Designing a minibinder against a DUF4160 protein

The target was a DUF4160 domain-containing protein from Rhodospirillaceae.

Target sequence: MPTLLVFNGFKLRLYFGDHGVPHVHLISADCAAVIAIETGEVITGDAPAAALETAHAYVAANRDALLTLWRK

Starting binder sequence: QHFFSSSRERRIFLAGNARFLNAYFRALDESGGDTRKAVRAAFRAMLRVMSEEKSESFRRLAVENARVYAELFGDEEGYEEFVREYLSQ

Co-folded model of the target and the binder:
């Protein structure tokens, strides 16, 4: 269960071999959100706006690499 | 609510993290699948970007994320060199 990014108590994770819409997980002690890689939209869950903005920006800057990891 | 002391720090942090993975896959392709060369190219690319910001709190965060990549790609030596060079600046 690889972690791709950590900031201020948050982690962004991608699970290899997963199914469905390509997604990453934004996780902290207090929240969890699932974010679509292709759109940056929250599929389920919630997190503070600043954490979501950081995750969205990371996904946008790294989309092709994340899709490559997802498919592997 | 503000995870970074400035928008500049946020941009550098995100660019450095994105640069790691992008450089990895580019170097992997250029070397015909040499993961060892690819991880080292990725650490060097991340270092160049992360070196644009020198505040202590930012540098600790950058080192934390370099550790993430050391674990993901199994390269402790690349991480140690990243940290040594980054913190010597």
């Amino acid at each position: 269960m690889p972690t791709l990014l950590v900031f201020n108590g948050f982690k962004l994770r991608l699970y290899f071999g997963d199914h469905g819409v390509p997604h990453v997980h934004l996780i902290s002690a207090d929240c969890a959100a699932v974010i679509a890689i292709e759109t940056g939209e929250v599929i389920t869950g919630d997190a503070p706006a600043a954490a979501l903005e950081t995750a969205h920006a990371y996904v946008a800057a790294n989309r092709d690499a994340l899709l490559t990891l997802w498919r592997k | 609510q503000h995870f970074f002391s400035s928008s500049r720090e946020r941009r550098i942090f995100l660019a450095g993290n994105a640069r790691f993975l992008n450089a990895y896959f580019r170097a992997l392709d250029e070397s015909g699948g040499d993961t060892r060369k690819a991880v080292r190219a990725a650490f060097r690319a991340m270092l160049r970007v992360m070196s644009e910001e020198k505040s202590e709190s930012f540098r600790r965060l950058a080192v934390e994320n370099a550790r993430v990549y050391a674990e993901l790609f199994g390269d402790e030596e690349g991480y140690e060199e990243f940290v040594r060079e980054y913190l010597s600046q």

Nothing here was measured: every structure and every effect on binding was a prediction.

The first mutant, Phe3→Met, kept predicted binding about steady. In the binder's opening loop, Phe3 had rested against target Phe7, Asn8, Phe10, Ala50 and Ala51. Methionine, also hydrophobic but more flexible, gave up Phe7 and Ala51 at no evident cost. The starting design remained the running best.

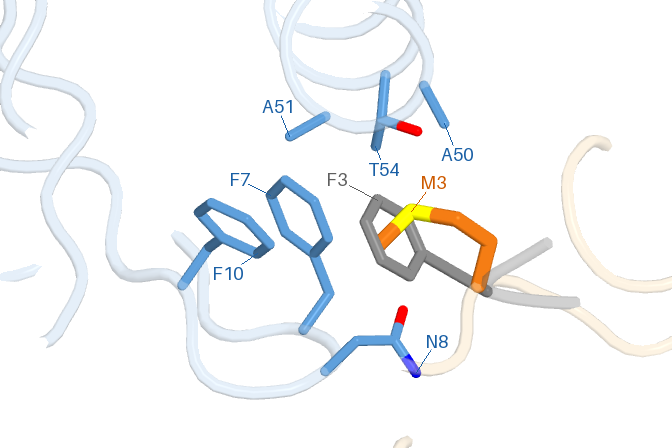
Phe3→Met, with the old side chain in gray, the new one in orange, and target residues including Phe7, Asn8 and Phe10 in blue. The close-ups each come from a single predicted structure, whose polar contacts are dashed; the text follows the consensus of the predictions, so the two can differ.

Engineered into the running best, Asn65→Phe sharply loosened predicted binding. Asn65, on the binder's third helix, had packed against target Val6 and hydrogen-bonded to its backbone. The mutant had no reliable pose, plausibly because phenylalanine is bulkier and its ring cannot make that bond.

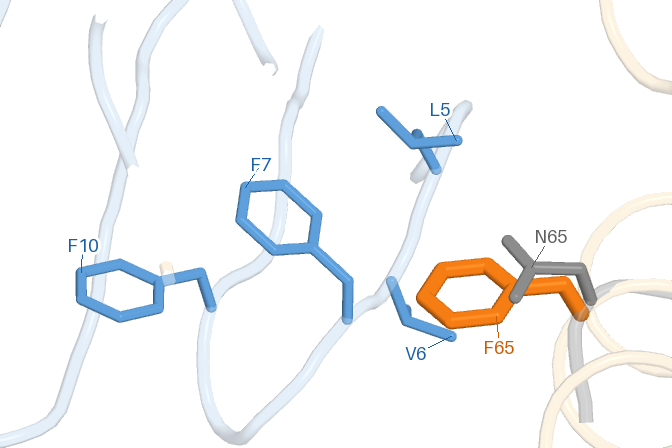
Asn65→Phe, laid onto the earlier pose beside target Leu5, Val6 and Phe7.

The model said Asn17→Ala strengthened the interface. On the first helix, Asn17 had touched target Leu5 and Tyr58. Alanine kept only Tyr58, while binder Tyr69 gained a hydrogen bond to that same tyrosine. A small nonpolar group may have suited this largely hydrophobic patch better than an amide. This mutant became the running best.

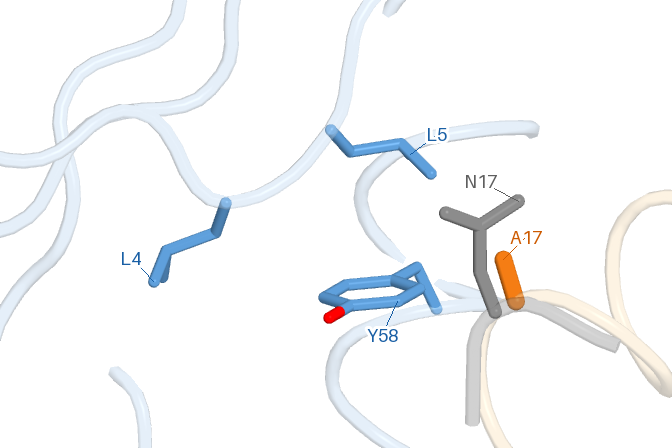
Asn17→Ala beside target Leu4, Leu5 and Tyr58.

Gln1→Phe + Phe4→Leu + Glu64→Ser + Tyr69→Ile on the binder sent predicted binding far below the running best. Gln1 and Phe4 had only grazed the target, whereas Glu64 had leaned on target Val6, and Tyr69 had hydrogen-bonded to target Tyr58 and the Leu4 backbone. No convincing complex emerged, and no single mutation could be blamed.

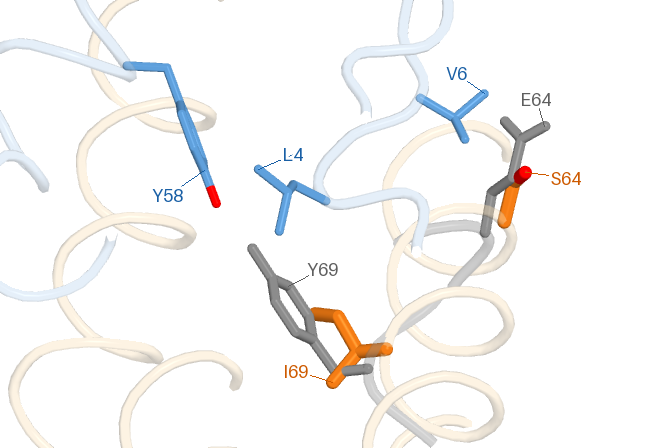
Tyr69→Ile and Glu64→Ser near target Leu4, Val6 and Tyr58.

Next, Asn65→Phe + Tyr69→Trp greatly lowered computed binding. Larger aromatics replaced two side chains that had hydrogen-bonded to the target's strand backbone, at Val6 and Leu4, and the binder's placement became uncertain. Asn65→Phe had done similar damage alone, so this said little about tryptophan.

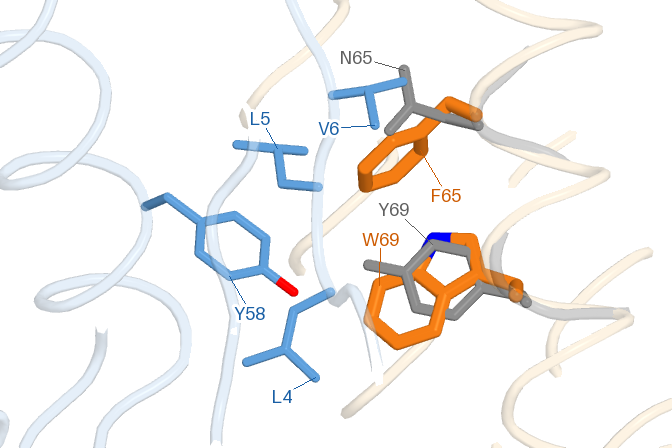
Asn65→Phe and Tyr69→Trp, laid onto the earlier pose near target Leu4, Val6 and Tyr58.

Built into the running best, Phe3→Ala + Val39→Ser + Gly74→Asp + Tyr79→Phe tightened predicted binding. Ala3 traded phenylalanine's broad packing for a faint touch on target Asn8, and binder Leu61 lost its packing against target Phe7. The other three positions had no lasting target contact before or after, so the contacts did not explain the gain. All four mutations were carried forward.

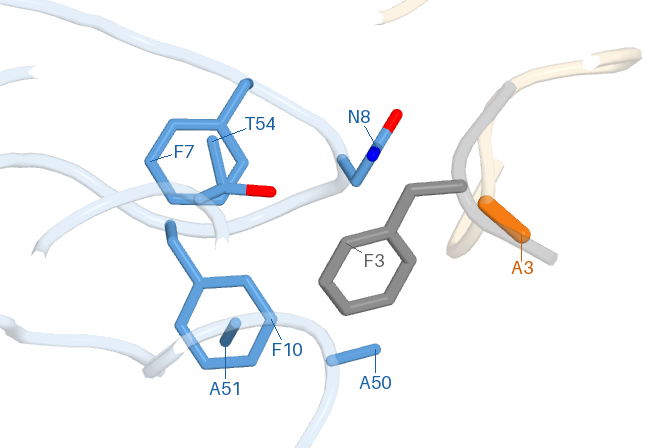
Phe3→Ala beside target Phe7, Asn8, Phe10, Ala50 and Ala51.

According to the model, Asn65→Glu + Tyr69→Phe severely weakened the interface, leaving no trustworthy pose. Phenylalanine lacks the hydroxyl that had bonded to target Leu4 and Tyr58, while charged glutamate, unlike asparagine, cannot donate a side-chain hydrogen bond. Losing the link to target Val6 would fit the earlier Asn65 mutants, though the two effects were not separated.

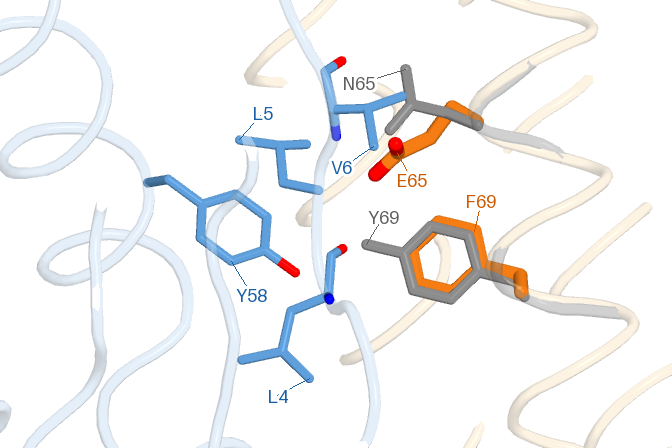
Asn65→Glu and Tyr69→Phe, laid onto the earlier pose near target Leu4, Val6 and Tyr58.

With Ala3→Ser + Phe13→Trp + Leu61→Ala + Leu72→Asp on the binder, predicted binding was far down against the running best. Phe13 had covered target Leu5 and Phe7, and Leu72 had met target Pro2; the other two residues made only glancing contact. The mutant could not be placed with confidence. An oversized ring or a charge against proline could each have been responsible.

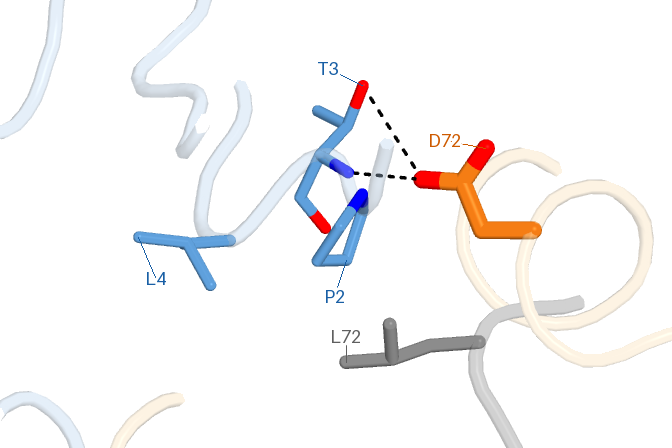
Leu72→Asp beside target Pro2, Thr3 and Leu4.

Ala3→Phe + Leu14→Phe + Leu21→Tyr + Leu61→Val lowered expected binding steeply and gave no dependable complex. Binder Leu14 had sat against target Thr54 and Tyr58, and Leu21 against target Asn62 and Leu69. Since Ala3 and Leu61 had hardly touched the target, crowding of its helical face by the new rings at 14 and 21 was one plausible cause.

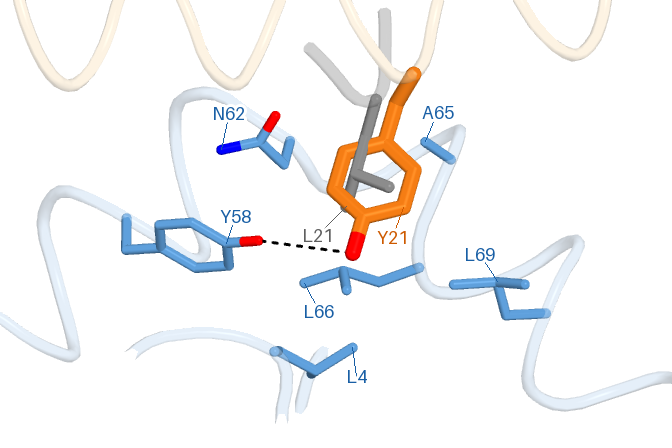
Leu21→Tyr near target Asn62, Ala65 and Leu69.

Introduced into the running best, Gln1→Asn + Phe4→Leu + Ala17→Glu + Asn65→Gln greatly loosened modelled binding, and the pose was unresolved. The two loop residues had been peripheral. Glutamate put a charge where alanine had met target Tyr58, and glutamine lengthened the side chain that had bonded to target Val6. Either might have spoiled a close fit.

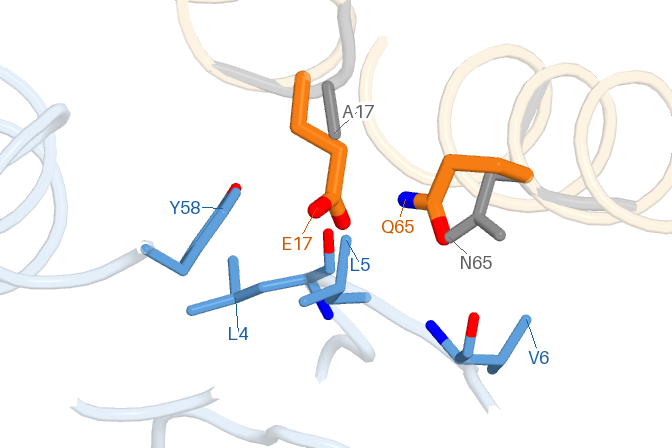
Ala17→Glu and Asn65→Gln, laid onto the earlier pose near target Leu5, Val6 and Tyr58.

The model said His2→Asn left the interface about as strong as before. Both side chains merely brushed target Asn8, so there seemed little to gain or lose. The running best kept its histidine.

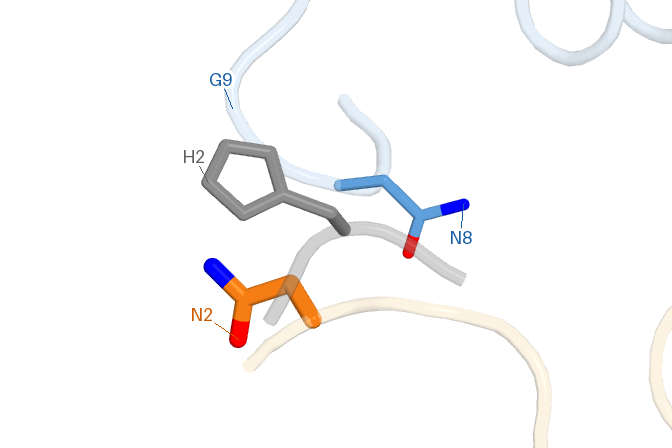
His2→Asn beside target Asn8 and Gly9, with the old binder laid onto the new pose.

Ala3→Pro + Phe4→His + Leu21→Arg + Glu64→Met on the binder left predicted binding far below the running best, with no credible pose. Besides altering two lightly engaged loop residues, this replaced the glutamate against target Val6 and the leucine against target Asn62 and Leu69. A long, charged arginine may have been a poor neighbor for that target leucine, but it was not tested alone.

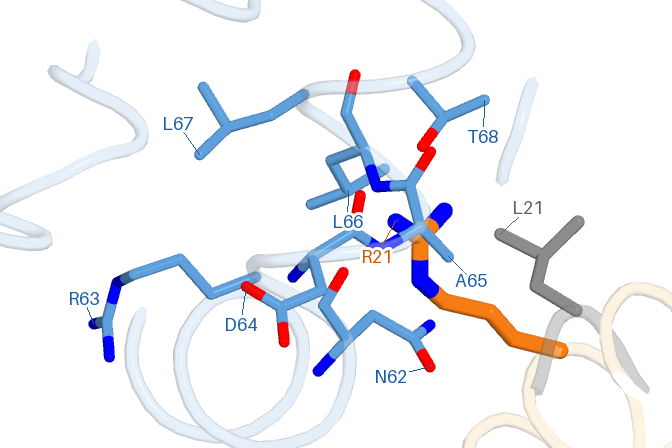
Leu21→Arg, laid onto the earlier pose near target Asn62, Ala65 and Leu66.

Then Arg19→Ala + Tyr69→Gly raised predicted binding. Position 19 had no steady target contact in either form. Glycine gave up the hydrogen bonds to target Leu4 and Tyr58, while binder Leu72 gained packing against target Leu4. Removing the ring may have let the helix settle differently, although neither mutation could claim the credit alone. Both were carried forward, showing that Tyr69's bonds were dispensable in the model.

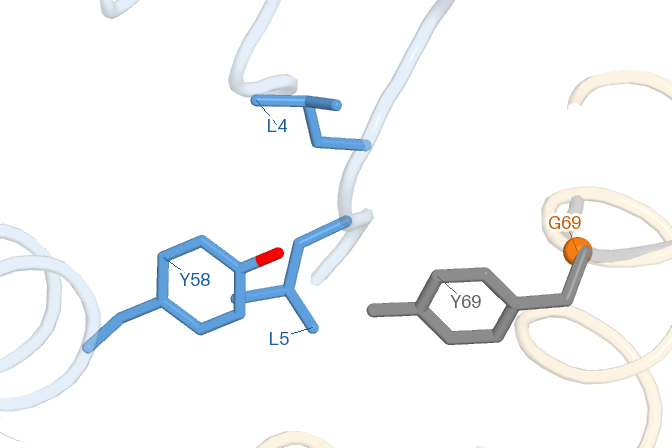
Tyr69→Gly beside target Leu4, Leu5 and Tyr58.

Engineered into the running best, Phe25→Asn + Leu72→Met loosened predicted binding by a wide margin. Phe25 had spanned target Ala65, Thr68 and Leu69, but the smaller, polar asparagine reached only Ala65. Met72 held target Leu4 and lost Pro2. Reduced hydrophobic packing at the two sites probably outweighed a new contact between binder Leu14 and target Ala57.

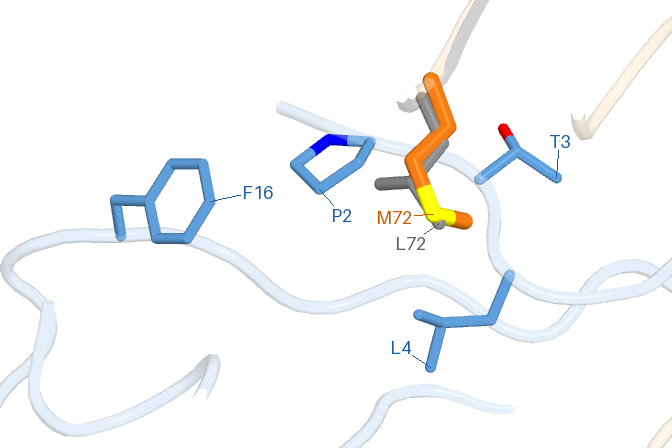
Leu72→Met near target Pro2, Thr3, Leu4 and Phe16.

In the model, His2→Tyr + Phe4→Leu + Leu21→Phe + Asn65→Tyr weakened the interface drastically. By now His2 hydrogen-bonded to the backbone of target Asn8, Phe4 rested on target Phe7, and Leu21 met target Asn62 and Ala65, while Asn65 still held target Val6. All four mutations thus hit working contacts, and no reliable pose remained to tell their effects apart.

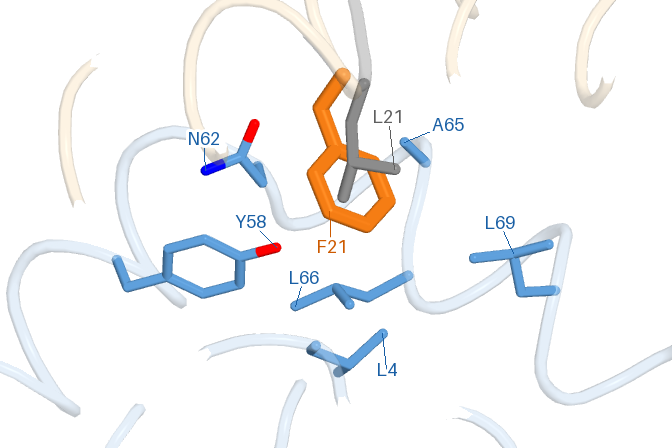
Leu21→Phe near target Asn62, Ala65 and Leu69.

With Glu64→Asp on the binder, predicted binding was roughly flat against the running best. The shorter acid only skimmed target Val6, while binder Leu14 picked up target Ala57. Glutamate's packing therefore seemed to matter little, and the mutation was not kept.

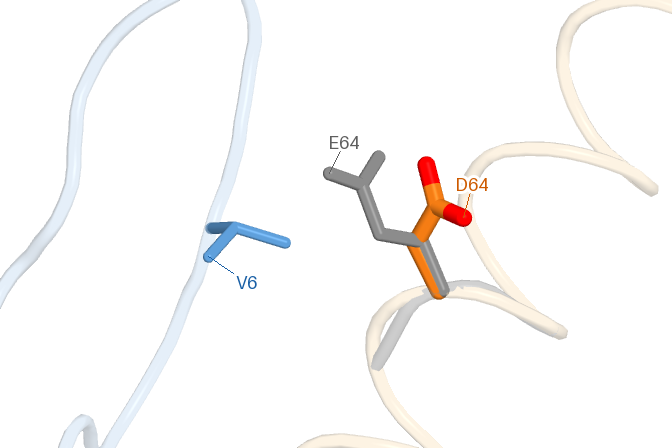
Glu64→Asp beside target Val6.

Ala3→Leu + Arg10→Glu + Leu14→Met + Asn22→Glu lowered computed binding. Leu3 gained packing on target Phe7, Asn8, Ala50 and Ala51, plus a backbone hydrogen bond to Asn8, and Met14 extended from target Tyr58 to Thr54 and Ala57. However, Glu10 lost arginine's hydrogen bonds to target Thr54 and the Glu53 backbone, and position 22 lost its faint contacts. Those missing bonds, perhaps with repulsion from target Glu53, may have outweighed the added packing.

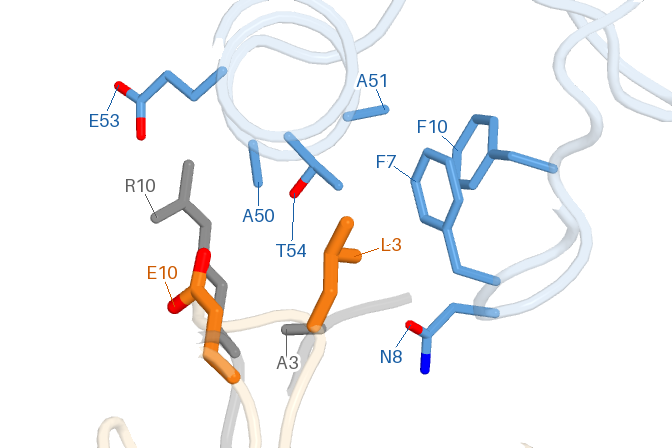
Ala3→Leu and Arg10→Glu near target Phe7, Asn8, Glu53 and Thr54.

The best design overall carried Phe3→Ala + Asn17→Ala + Arg19→Ala + Val39→Ser + Tyr69→Gly + Gly74→Asp + Tyr79→Phe. It was predicted to bind far better than the starting design, with a confidently modelled interface.

Final binder sequence: QHAFSSSRERRIFLAGAAAFLNAYFRALDESGGDTRKASRAAFRAMLRVMSEEKSESFRRLAVENARVGAELFDDEEGFEEFVREYLSQ

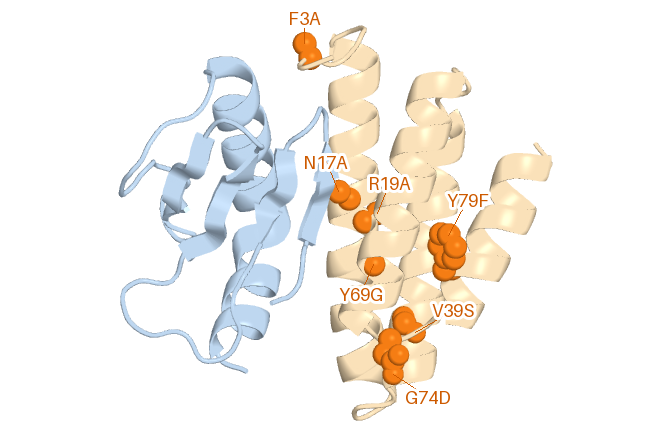
The final complex, with the target in pale blue, the binder in pale orange and the side chains that differ from the start as orange spheres.

The predictions favored a binder that gripped both the target's N-terminal strand and its neighboring helical face. Along the strand, the best-supported choice was asparagine at binder position 65, hydrogen-bonded to the backbone of target Val6. Every mutant replacing it fared far worse, although only phenylalanine was tried alone. Hydrophobic binder residues Phe4, Phe13, Val68 and Leu72 covered the target from Pro2 to Phe7. On the helical face, the favored binder had arginine at 10 for hydrogen bonds, leucines at 14 and 21, a small alanine at 17 against target Tyr58, and a broad phenylalanine at 25.

The changes to avoid, judging mostly from combined mutations, were replacing binder Asn65, adding bulk at 13, 14 or 21, placing charges at 17, 21 or 72, reversing the charge at 10, and making 25 small and polar. More contact did not always mean better predicted binding: the best design did without the well-connected aromatic rings that had started at binder positions 3 and 69.